Substitutions in an antibody Fv directed at a Dysgonomonas monooxygenase

The target is an antibiotic biosynthesis monooxygenase from Dysgonomonas.

Target sequence: MDSGKVESTVVLKCKADKIEQFKIAVSQLVHETVKEPGCEIFKIFQNKAQPDEFILWEIFKDEASLDLHMKSEYTQECFSLGLFEVVSATHHTEVI

Starting Fv, numbered sequentially along each chain: VH: EVTLKESGPALVKPTQTLTLTCTFSGFPLRYGFEGVGWIRQPPGKALEWLANIDGVDLKFYNPSLKNRLTISKDTSKNQVVLTMTNMDPVDTATYYCARINNHWFDVWGQGTMVTVSS VL: DIQMTQSPSSLSASVGDRVTITCLASEDILDLLAWYQQKPGKAPKLLIYAADRLQSGVPSRFSGSGSGTDYTLTISSLQPEDFATYYCQQSRSKASTFGGGTKVEIK

All structures here are computed, and designs are judged by a predicted interface score, with no affinity measured.

Design 1 makes two substitutions in the starting Fv, the initial reference: VH G55→A in CDR-H2 and VL L32→I in CDR-L1. VH G55 has no persistent target contact, while VL L32 rests against target S80 and G82. The pair is inferior by the score. No reliable binding mode emerges, so the loss cannot be traced to either change.

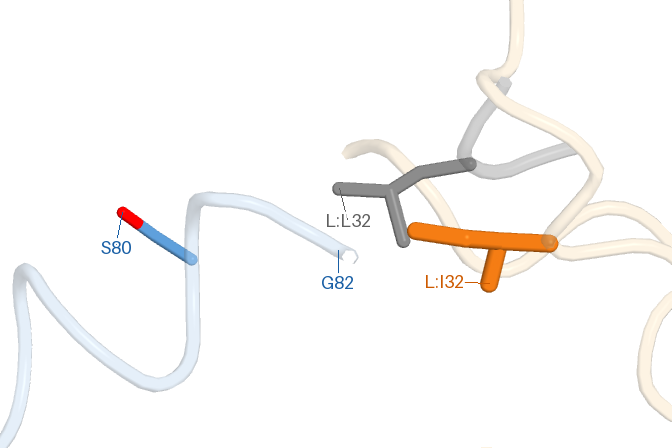
VL L32→I beside target S80 and G82, with the old side chain gray, the new one orange and target residues blue. These views use one predicted model apiece and draw its polar contacts as dashes; a bond that most other predictions lack is treated as absent in the text.

Design 2 combines VL L32→I, at the same contact with target S80 and G82, with VL A95→S, at a CDR-L3 position that does not engage the target. This combination is predicted to weaken binding. The complex is again uncertain. The shared isoleucine could be responsible, but it has not been tested alone.

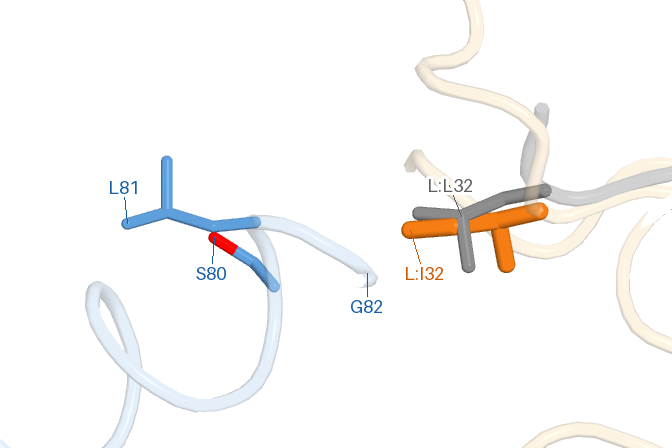
VL L32→I with target S80, L81 and G82.

Design 3 carries VH V56→I and VL D31→E. VH V56, in CDR-H2, touches target M70 and hydrogen-bonds through its backbone to target K71, and VL D31, in CDR-L1, forms salt bridges with target K15 and K18. By the score, the design is far inferior. It cannot be placed reliably on the target. Each substitution adds just one carbon, suggesting that at least one site is sensitive to size.

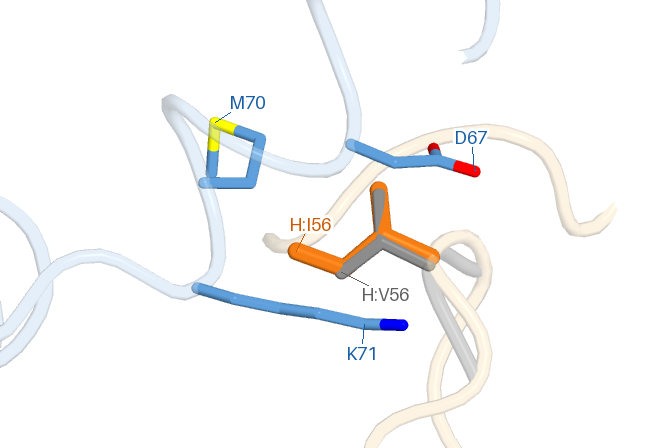
VH V56→I superimposed on the reference pose, with target D67, M70 and K71.

Design 4 pairs VH V56→I, beside target M70, with VH N102→D in CDR-H3. VH N102 lies against target F79, E85 and V86 and hydrogen-bonds to the V86 backbone. Predicted binding weakens greatly, and the new contacts are unresolved. Aspartate lacks the amide hydrogen-bond donor and might repel target E85, although the isoleucine may also contribute.

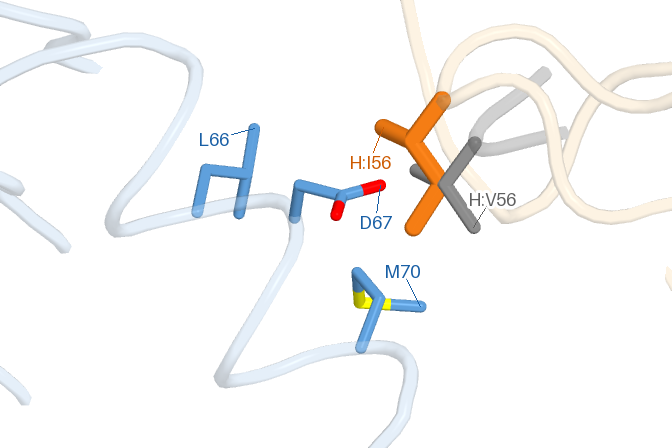
VH V56→I with target L66, D67 and M70.

Design 5 introduces VH L58→S in CDR-H2 and VL R92→W in CDR-L3. The leucine contacts target K71, and the arginine only grazes target S80. The result is far inferior by the score, with no dependable pose. Serine may give up useful nonpolar contact, or the bulky indole may fit poorly at the rim.

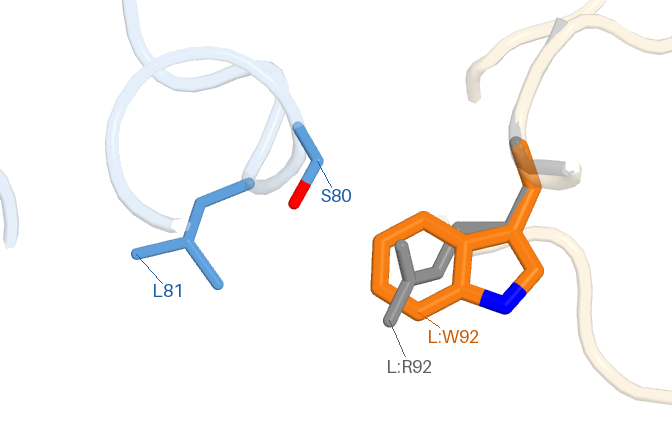
VL R92→W superimposed on the reference pose, with target S80 and L81.

Design 6 contains VL I29→V in CDR-L1 and VL R53→T in CDR-L2. VL I29 makes no regular target contact, whereas VL R53 lies along target K15 and forms a salt bridge with target E85. Together they are predicted to weaken binding substantially. The model settles on no clear complex, but threonine is short and uncharged, so a lost salt bridge is one plausible cause.

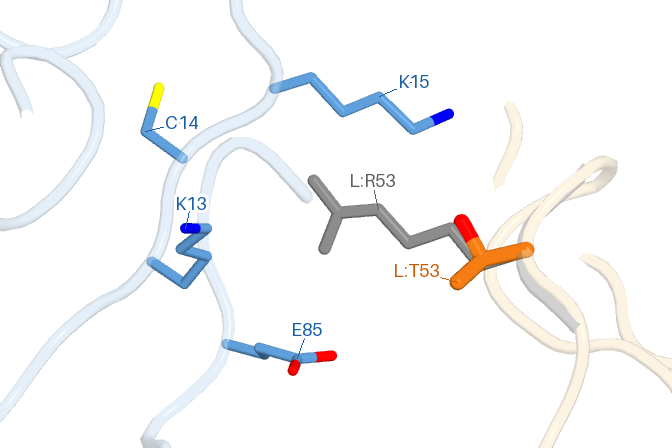
VL R53→T superimposed on the reference pose, with target K13, C14, K15 and E85.

Design 7 has the single substitution VH V36→I, at a CDR-H1 position without sustained target contact. It is far inferior by the score. No trustworthy pose results, and contacts offer no explanation. The extra methyl group may disturb packing that supports the VH loops.

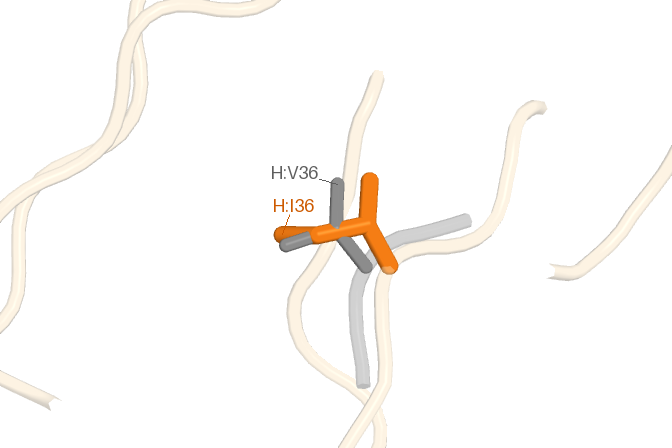
VH V36→I, with no target residue near enough to draw.

Design 8 joins VH N101→D in CDR-H3 to VL L32→I. VH N101 has no consistent target partner, and VL L32 touches target S80 and G82. The design is far superior by the score and becomes the reference, so both substitutions carry forward. VH D101 still has no steady partner, and VL I32 retains only target G82, so these contacts do not explain the gain. The aspartate might help position neighboring VH N102 and H103, but this comparison does not separate the two substitutions.

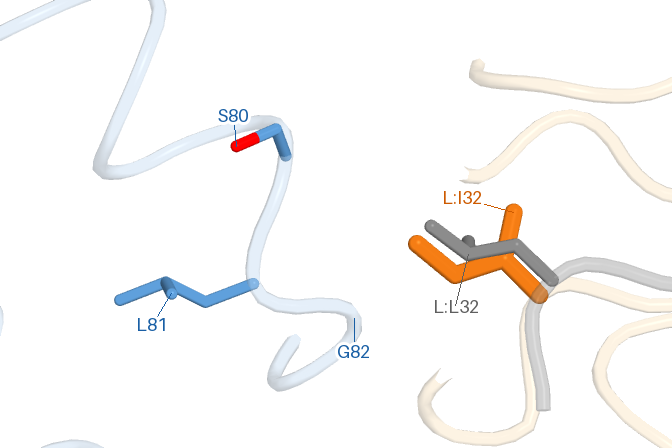
VL L32→I with target S80, L81 and G82.

Design 9 applies VL R92→K to the new reference, where the arginine brushes target S80. The substitution is predicted to weaken binding sharply. Lysine makes the same glancing contact, leaving the loss unexplained. The longer reach and additional hydrogen-bond donors of arginine may matter here.

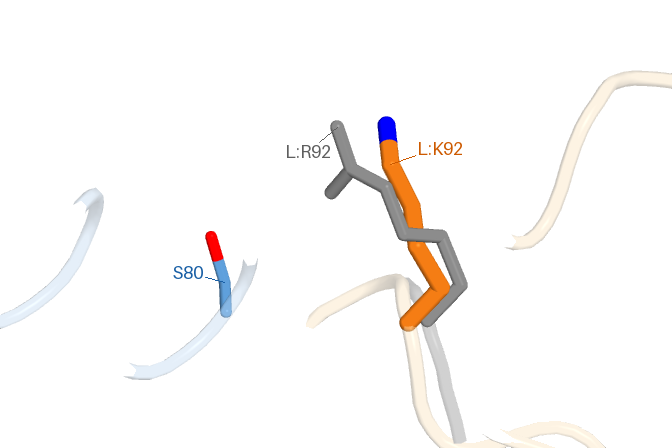
VL R92→K with target S80.

Design 10 makes VL L30→M in CDR-L1, where the reference leucine sits against target L81. It is inferior by the score. Methionine keeps that contact, and others appear: VH V56 meets target D67, VL I32 meets target S80, and VL R92 hydrogen-bonds to the target S80 backbone. More contacts thus need not mean a better prediction. Flexible methionine may simply suit this nonpolar spot less well.

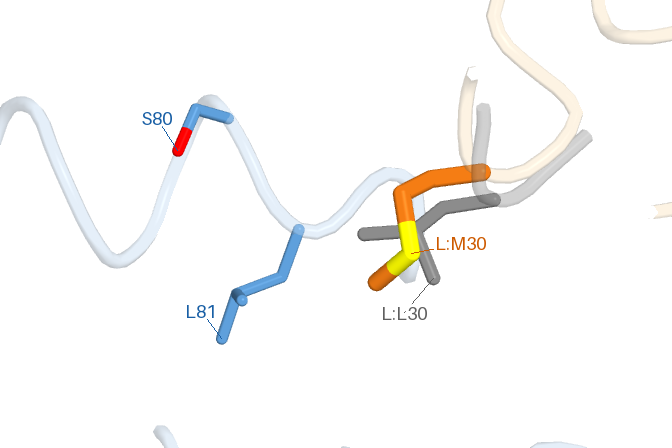
VL L30→M with target S80 and L81.

Design 11 combines VH R30→T in CDR-H1 with VL L30→I. The arginine lightly touches target H91, and the leucine contacts target L81. Binding is predicted to weaken. VH T30 has no lasting target contact, VL I30 stays against target L81, and VL R92 gains a hydrogen bond to the target S80 backbone. Either the shorter VH side chain or the altered VL branching could be responsible.

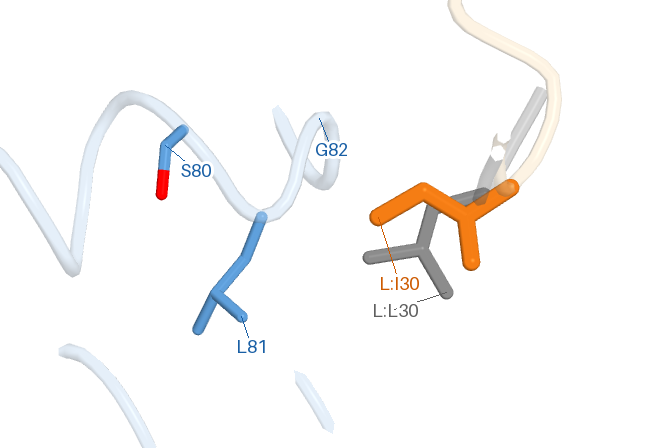
VL L30→I with target S80, L81 and G82.

Design 12 tests VH N102→I, replacing the asparagine that contacts target F79, E85 and V86 and hydrogen-bonds to the V86 backbone. By the score it is far inferior, and its placement is uncertain. An isoleucine side chain cannot form that bond. Together with design 4, this suggests a preference for a neutral amide at this target strand.

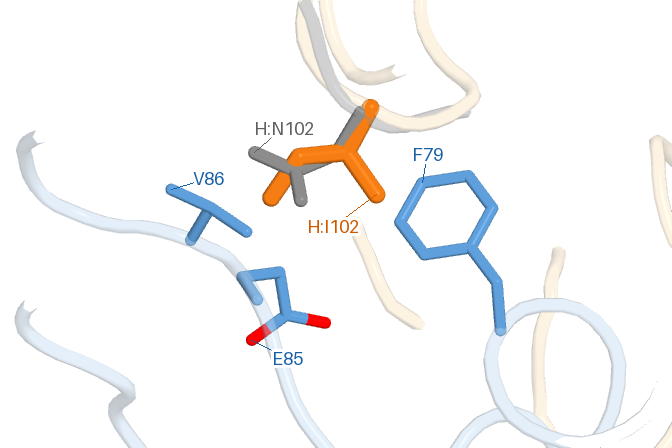
VH N102→I superimposed on the reference pose, with target F79, E85 and V86.

Design 13 introduces VH L58→Y, where the reference leucine contacts target K71 and Q76. This is predicted to weaken binding greatly. No reliable contacts can be assigned, but the rigid aromatic ring may be too large to lie against this helical surface.

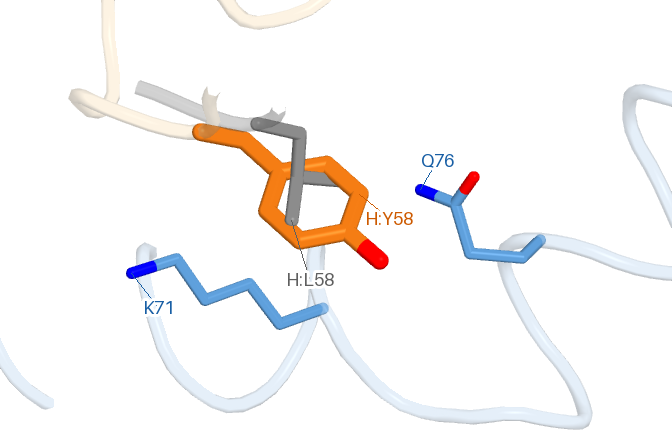
VH L58→Y with target K71 and Q76.

Design 14 carries VH L58→T and VL D31→R, altering the contact with target K71 and Q76 and the salt bridges to target K15 and K18, respectively. It is far inferior by the score and yields no convincing complex. Arginine would bring positive charge toward two lysines, and threonine offers less nonpolar surface than leucine, so either could be costly.

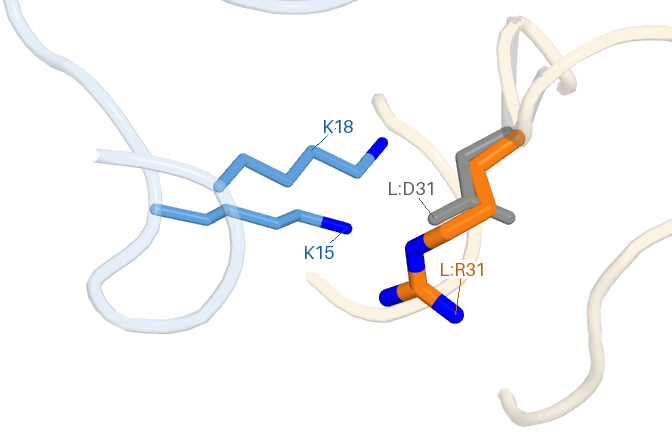
VL D31→R superimposed on the reference pose, with target K15 and K18.

Design 15 makes VH G55→A alone, at the CDR-H2 glycine with no persistent target contact. It is superior by the score and becomes the reference. The alanine gains no steady contact itself, but adjacent VH V56 now reaches target D67, and VL R53 lies against target K13. Alanine may restrict the loop to a useful shape, though any benefit was absent or outweighed in design 1.

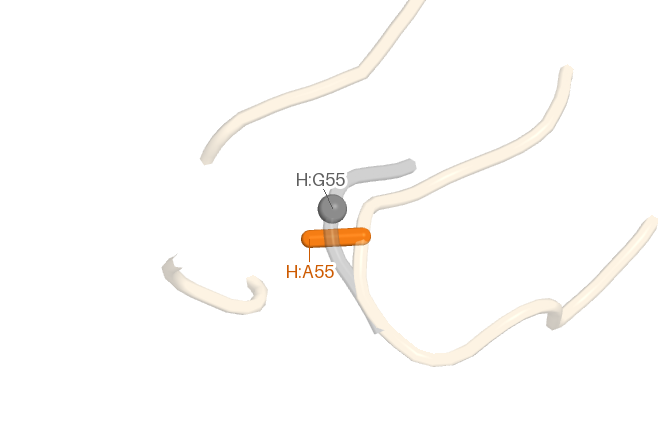
VH G55→A, with no target residue near enough to draw.

The best design overall is design 15, carrying VH G55→A, VH N101→D and VL L32→I. It is far superior to the start by the score, and its interface is modelled with moderate confidence. It differs from the inferior design 1 only by VH N101→D, which points to the importance of the aspartate in this background.

Final sequence: VH: EVTLKESGPALVKPTQTLTLTCTFSGFPLRYGFEGVGWIRQPPGKALEWLANIDAVDLKFYNPSLKNRLTISKDTSKNQVVLTMTNMDPVDTATYYCARIDNHWFDVWGQGTMVTVSS VL: DIQMTQSPSSLSASVGDRVTITCLASEDILDILAWYQQKPGKAPKLLIYAADRLQSGVPSRFSGSGSGTDYTLTISSLQPEDFATYYCQQSRSKASTFGGGTKVEIK

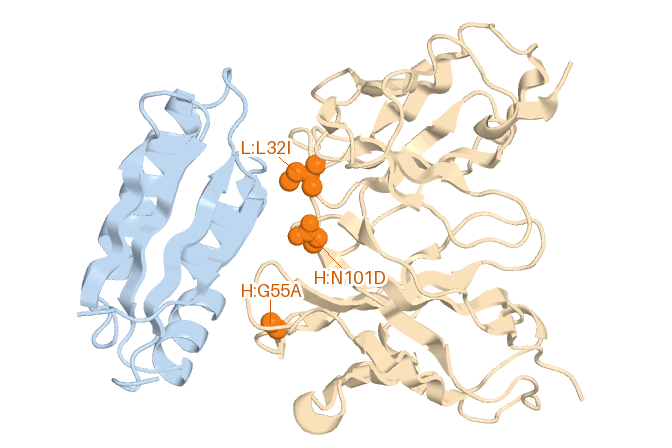
The final complex, with the target pale blue, the Fv pale orange and side chains that differ from the start as orange spheres.

The predictions favor a binder that meets target F79, V86 and A89 with aromatic and hydrogen-bonding side chains. VH F33 covers all three, VH Y31 touches target A89, and VH N102 and H103 bond to the backbones of target V86 and F79, respectively. Complementary charges surround this center: VL D31 pairs with target K15 and K18, VL D52 with target K15, VL R53 with target E85, and VH R30 with target E63. Medium-sized aliphatic residues suit the helices, with VH V56 on target D67, M70 and K71, VH L58 on target Q76, and VL L30 on target L81. VL R92 bonds to the target S80 backbone. Several of these roles rest on the modelled structure or on paired substitutions alone.

The predictions also favor VH A55 and D101, neither a steady contact, in combination with VL I32. They disfavor isoleucine at VH 36 or VH 102, tyrosine at VH 58, methionine at VL 30 and lysine at VL 92. Less directly, they argue against enlarging VH V56, shrinking VH L58, or changing the length or charge of VL D31 and R53.